# Mutations in a helical minibinder against a DUF3127 domain-containing protein

A tryptophan on a β-strand marks this site on a DUF3127 domain-containing protein from unclassified Flavobacteriales. The strands around it mix other aromatic side chains with charged and polar ones.

Target sequence: MKTLSIEGILIQKNEIENIKNKEGKTWLKQTFLIDIETEYNSRICFQLFGEEKVKLLEGYELGDKIEVFFNISSREYQSRYYHNIDAWKITHTNLNESKDNTQQSEAPQTEDSLPF

Starting binder, 93 residues: SLLERRIEETLEAQIKLFRTVVPVSPSKEEALKKLFRRAAREESISVLVDMIKEEYKDDPEVTEESIQQVILNQDVIKDAFADLRKLLDELNQ

Here is the predicted structure of the unmutated complex.
Amino acid sequence: MKTLSIEGILIQKNEIENIKNKEGKTWLKQTFLIDIETEYNSRICFQLFGEEKVKLLEGYELGDKIEVFFNISSREYQSRYYHNIDAWKITHTNLNESKDNTQQSEAPQTEDSLPF
Amino acid sequence: SLLERRIEETLEAQIKLFRTVVPVSPSKEEALKKLFRRAAREESISVLVDMIKEEYKDDPEVTEESIQQVILNQDVIKDAFADLRKLLDELNQ
């Protein structure tokens, strides 16, 4: 089976989602989008699951041209299909050699600071 | 009744979905259906994870990876619970 990858422009980094159980165990999830610059349906949303995977997106900024390595899977429910596109590796293409740190330190609100 | 039959069909579809992540023996099937009825009132994946872990606490085939698969597929699971919740709400009318 061949490794799956695709190149695109990073256009969106969504907030990291923390999922906790009653015992305090935490799972991390984050999604991001790239634009592969096709005429139609050019945006792909990837999922990063787990602490190590979420860290893969650190150090990338919007506008970076990246290669994303992924696995795909689907589940069926009531004749509908739900798909996951799970990223497991991200690399720069040759066009982005600088570190852009200005956007990395967005202060995410943790669940402990709920506005309630 | 027709509504009760639709509820059972919905529970069967949820069992089919869950067979992809956890083993479902005949004795577990009825326990899971009861769990799903309770969980349909919850919109928290964390509560569902806790309920599944308690049901399978002594089962060596249900690992952390199985629980991660539940979390990874929470959108399809939440849609299934929304279907069930709607039917249960109609039954209480």

All structures here are computer models, and every effect on binding is predicted from them rather than measured. Mutations always refer to the binder. Each variant is made from, and compared with, the baseline, meaning the best design so far.

## L17E/N73H/D75N/D83L

L17E/N73H/D75N/D83L is predicted to be harmful. In the starting design, binder L17 rests against target R75, binder N73 hydrogen-bonds to target R75 and N84, and binder D83 to target Y77. The variant cannot be placed reliably, so disruption of these contacts is only an inference.

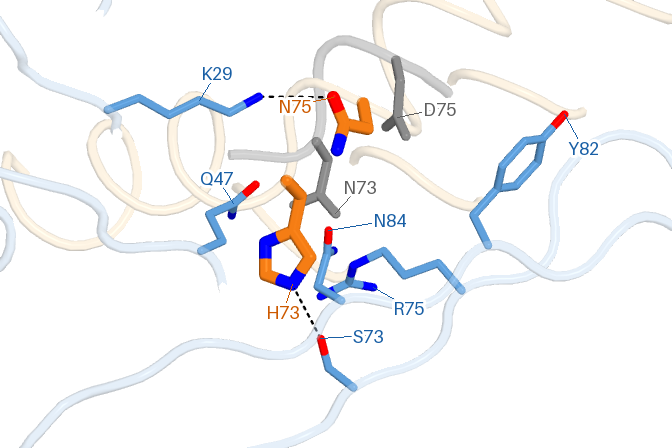
N73H and D75N near target R75, Y82 and N84, with old side chains gray, new ones orange and target residues blue. Throughout, dashed lines are the polar contacts of just the one model drawn; the text follows the consensus of the predictions, so the two can differ.

## I52L/Q68E

I52L/Q68E is predicted to be harmless but brings no gain, so it is not kept. Binder position 52 makes no lasting target contact with either side chain. On helix 4, binder Q68 lies against target F49, while E68 also reaches target W27.

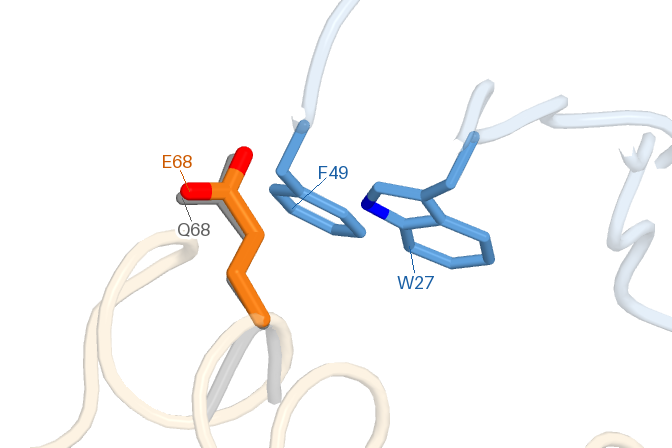
Q68E beside target W27 and F49.

## E64L/A80L

E64L/A80L is expected to hurt. Leucine cannot reproduce binder E64's salt bridge to target K25 or its hydrogen bond to target W27, and it adds bulk where binder A80 meets target Y77. With no dependable model of the complex, either could be responsible.

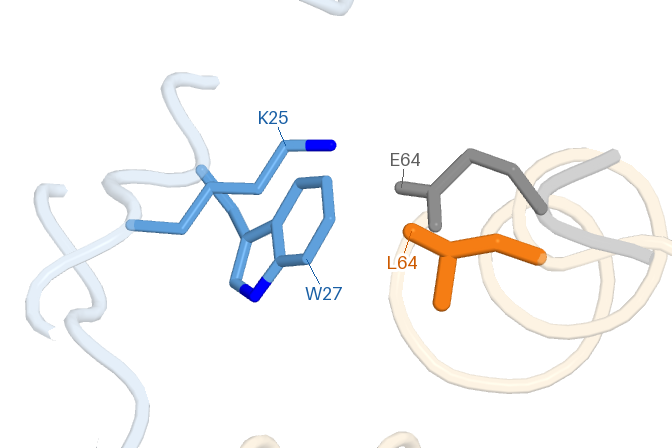
E64L beside target K25 and W27.

## A13D/I45R/E64S/I71A

A13D/I45R/E64S/I71A is predicted to bind more weakly, and its placement is uncertain. Binder A13 and I45 only graze the target, whereas binder I71 sits against target W27 and F49. Shortening I71 and E64 plausibly sacrifices nonpolar contact and a charge pair.

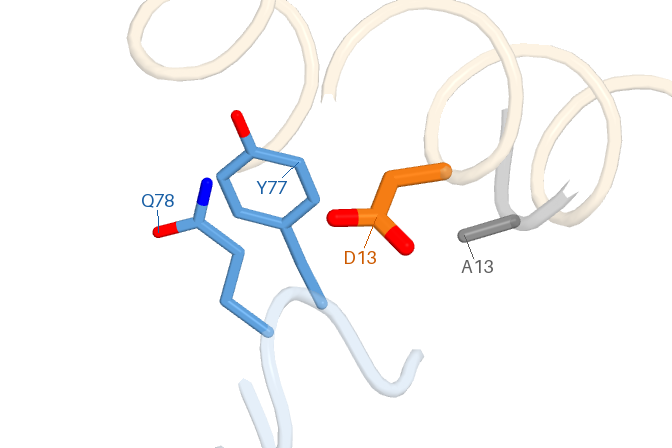
A13D near target Y77 and Q78.

## I71E/N73Y

I71E/N73Y is expected to be a weaker binder. It puts a charge where helix 4 meets target W27 and F49, and a bulky ring in place of a hydrogen-bonding asparagine. Either may fit poorly, though no reliable structure shows how.

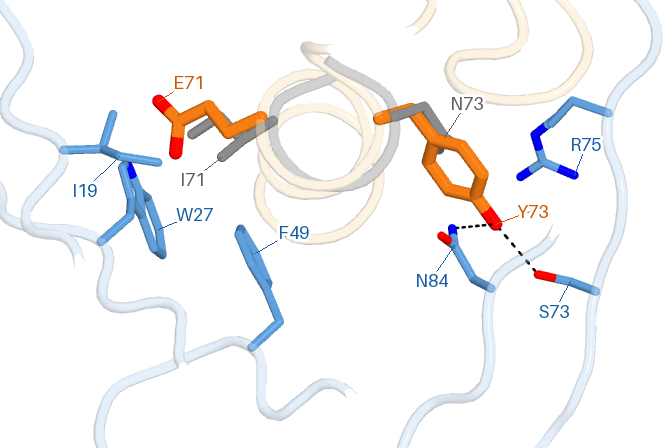
I71E and N73Y among target W27, F49, R75 and N84.

## A13W/D79G

A13W/D79G is predicted to be harmful and yields no trustworthy binding geometry. Tryptophan may crowd target Y77 and Q78, which binder A13 only brushes. Glycine removes the side chain that hydrogen-bonds to and leans on target Y82, and may loosen helix 5.

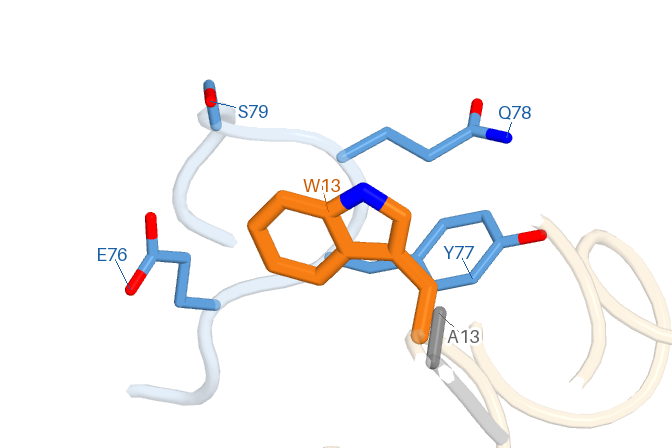
A13W near target E76, Y77, Q78 and S79.

## T20E/V21D/S46A/D75N

T20E/V21D/S46A/D75N is predicted to bind more tightly and replaces the starting design as the baseline. On helix 1, binder T20 hydrogen-bonds to target R75 and binder V21 hardly reaches it, whereas both replacements form salt bridges with that arginine. Binder S46A gives up a hydrogen bond to the backbone of target K20, and binder position 75 stays marginal to target Y82. Charge pairing is the likeliest benefit, although no mutation is isolated.

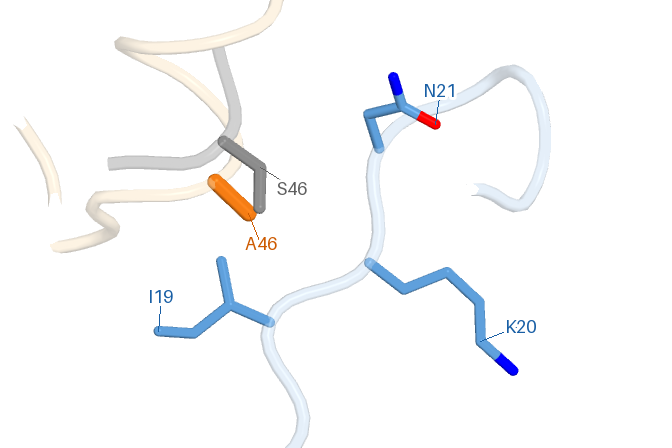
S46A near target I19, K20 and N21.

## D21H/Q74R

D21H/Q74R is expected to hurt greatly. Histidine removes an acidic partner of target R75, while arginine adds positive charge to a binder loop near target E17, I19 and K29. Poorer electrostatics is plausible, but the bound arrangement is unresolved.

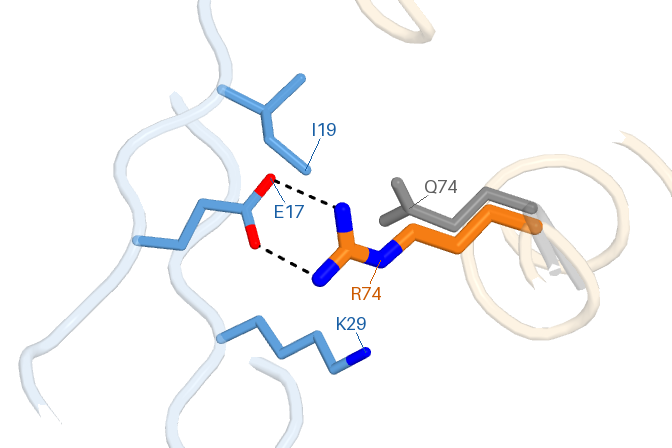
Q74R near target E17, I19 and K29.

## D50Y/Q68T/A80T/D83E

D50Y/Q68T/A80T/D83E is predicted to bind far more weakly and cannot be positioned with confidence. In the baseline, binder D50 on helix 3 nestles against target N21 and K22, hydrogen-bonding to the latter's backbone, and tyrosine may not fit there. The mutations could also disturb binder A80's contact with target Y77 and binder D83's salt bridge to target R80.

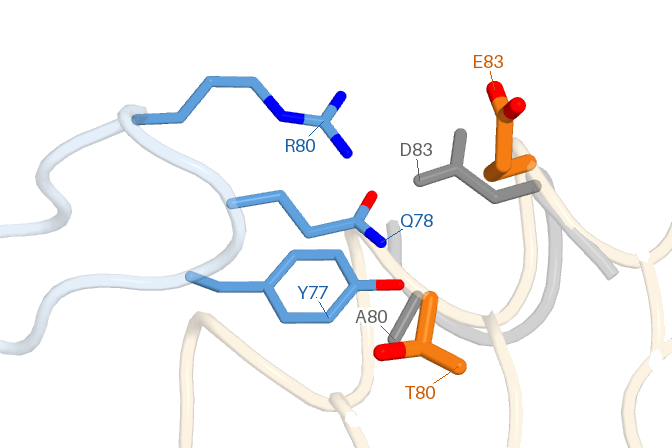
D83E and A80T, overlaid on the earlier design's pose, near target Y77, Q78 and R80.

## A46M/D50H

A46M/D50H is expected to be a much weaker binder. Both mutations enlarge helix 3 side chains facing the target stretch from I19 to K22. Crowding or loss of the aspartate's hydrogen bond could explain why no convincing complex emerges.

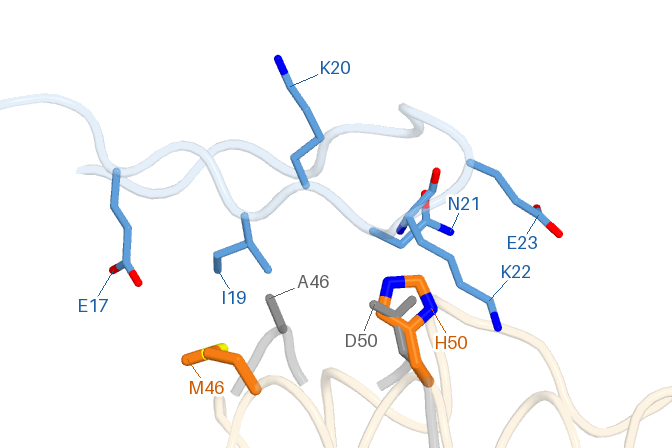
A46M and D50H, overlaid on the earlier design's pose, near target I19, K20, N21 and K22.

## D50Y/E64W

D50Y/E64W is predicted to be very harmful. Large aromatics replace two acids that engage the target's K22 backbone and K25 side chain. Both polar links are probably lost, although the variant's placement is unreliable.

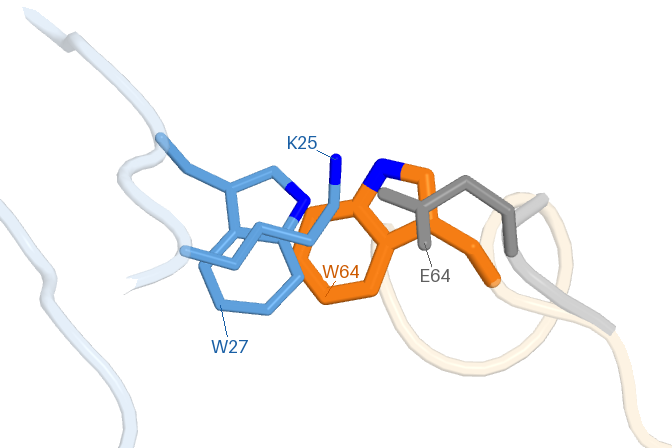
E64W, overlaid on the earlier design's pose, beside target K25 and W27.

## D21N/D50L/V76A/A80I

D21N/D50L/V76A/A80I is expected to hurt badly. It neutralizes the aspartates facing target R75 and K22, and reshapes the helix 5 surface that meets target Y77 and Y82. No settled geometry is available to separate these effects.

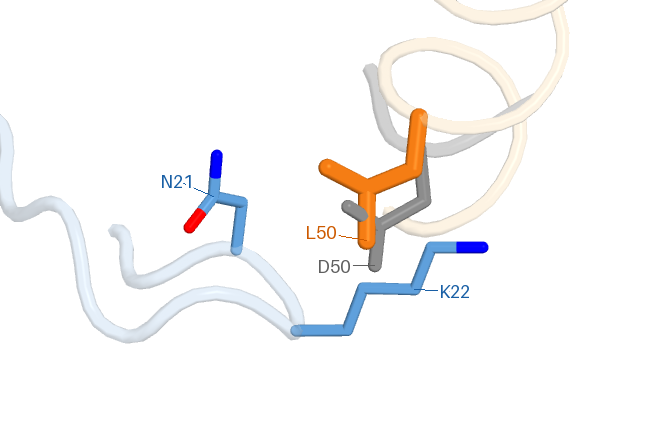
D50L, overlaid on the earlier design's pose, beside target N21 and K22.

## D21Q/E64F

D21Q/E64F is predicted to bind much more weakly. Neither new side chain can keep the baseline's salt bridges to target R75 and K25, which may be why the binder finds no clear position.

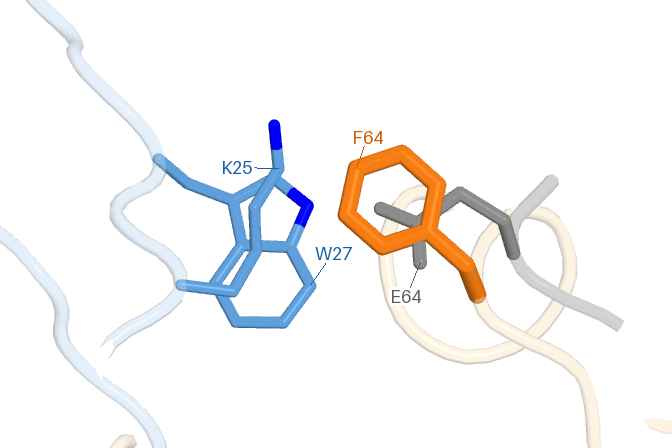
E64F beside target K25 and W27.

## A46L/L72E

A46L/L72E is predicted to be strongly harmful, leaving the binding mode uncertain. Binder L72 lies against target F49, where a carboxylate would probably be costly to bury. The larger residue at binder position 46 may also crowd target I19 and K20.

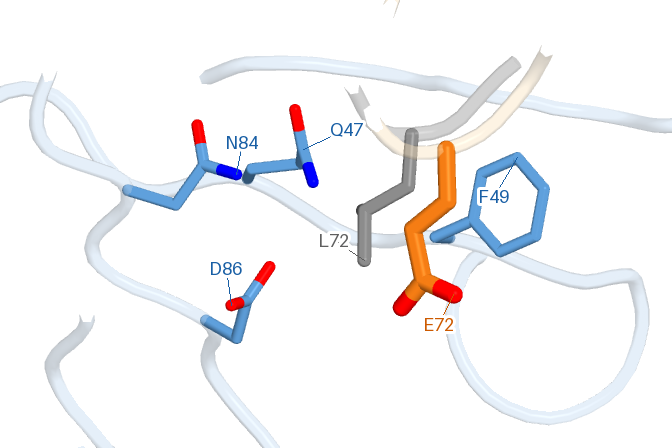
L72E among target Q47, F49, N84 and D86.

## Q68E/D79A

Q68E/D79A is expected to be a far stronger binder and becomes the baseline. Where binder Q68 only skims target W27 and F49, E68 forms a salt bridge with target K25 and both hydrogen-bonds to and rests on target W27. Binder A79 keeps contact with target Y82 without the aspartate's hydrogen bond.

The binder also shifts. Its A13 now meets target Y77, its A46 meets target N21, and its D50 hydrogen-bonds to N21 instead of the target K22 backbone. Binder E64 releases target K25, and binder I71 leaves target W27. Q68E brings no gain alongside I52L earlier, so the benefit may depend on D79A or on the mutations adopted since.

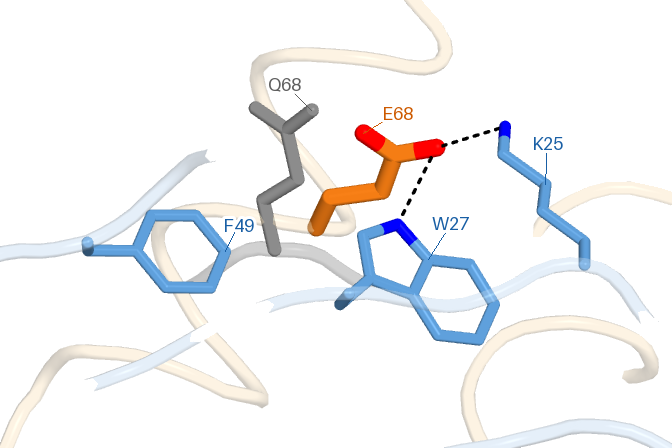
Q68E beside target K25, W27 and F49.

## I15V/E20N

I15V/E20N is predicted to be helpful and is carried forward. Binder position 15 has no persistent target contact before or after. Binder N20 stays against target R75 but gives up the salt bridge, while binder N75 gains a hydrogen bond to target Q47. That distant bond may contribute, as the contacts at the mutated positions do not explain the gain.

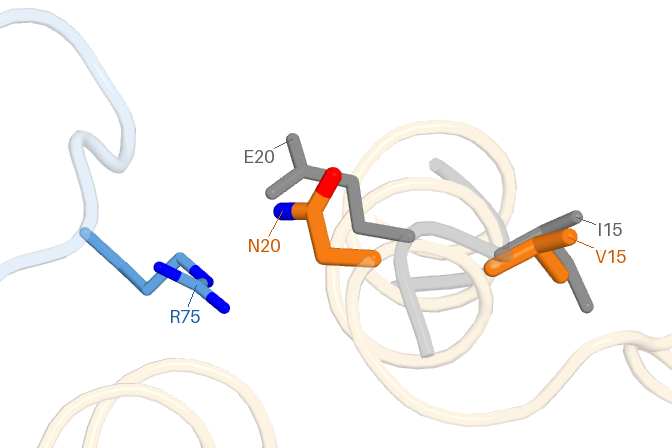
E20N and I15V with target R75.

## E4R/N73G

E4R/N73G is predicted to bind more weakly and is not kept. Binder position 4 makes no stable target contact in either form. Glycine at binder position 73 retains backbone hydrogen bonds to target Q47 and N84, but loses the side-chain bonds to target Q47 and D86 and the contact with target F49. Binder N75 also loses its bond to Q47. This thinner network is the probable cause.

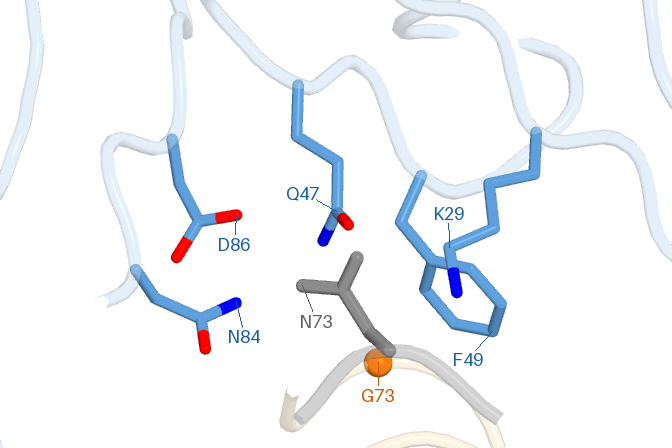
N73G among target K29, Q47, F49, N84 and D86.

## The resulting design

The best design overall carries I15V/T20N/V21D/S46A/Q68E/D75N/D79A. It is predicted to bind far more tightly than the start, with a confidently modelled interface.

Final sequence: SLLERRIEETLEAQVKLFRNDVPVSPSKEEALKKLFRRAAREESIAVLVDMIKEEYKDDPEVTEESIEQVILNQNVIKAAFADLRKLLDELNQ

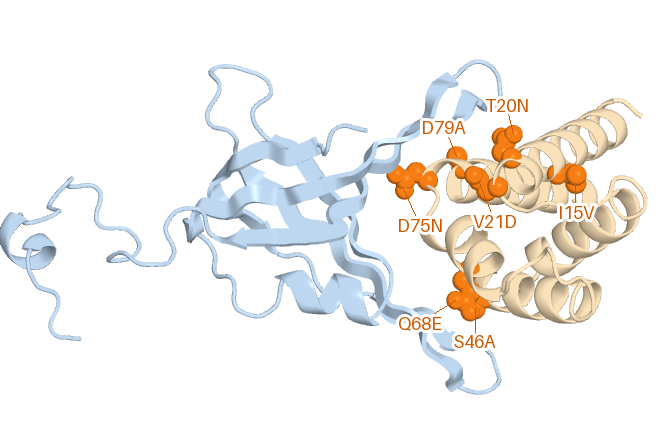
The whole final complex, with the target pale blue, the binder pale orange and side chains that differ from the start as orange spheres.

## What this target wants from a binder

The predictions favor nonpolar side chains on the target's aromatic rings. Binder V49 meets target W27, and binder L72 spans target I19, W27 and F49. Binder A13, L17, V76, A79 and A80 together cover target Y77 and Y82.

Around these patches, they favor well-placed acids: binder D21 at target R75, binder E68 at target K25 and W27, binder D50 at target N21, and binder D83 at target Y77. Asparagines at binder positions 73 and 75 supply hydrogen bonds around target Q47, N84 and D86. More negative charge is not always favored, since binder positions 20 and 79 both lose an acid in improved variants.

The predictions argue against bulky residues at binder positions 46, 50 and 80, hydrophobic replacements at 64, acids at 71 or 72, and giving up D21 or N73. Every variant combines mutations, so these are patterns across designs rather than isolated effects.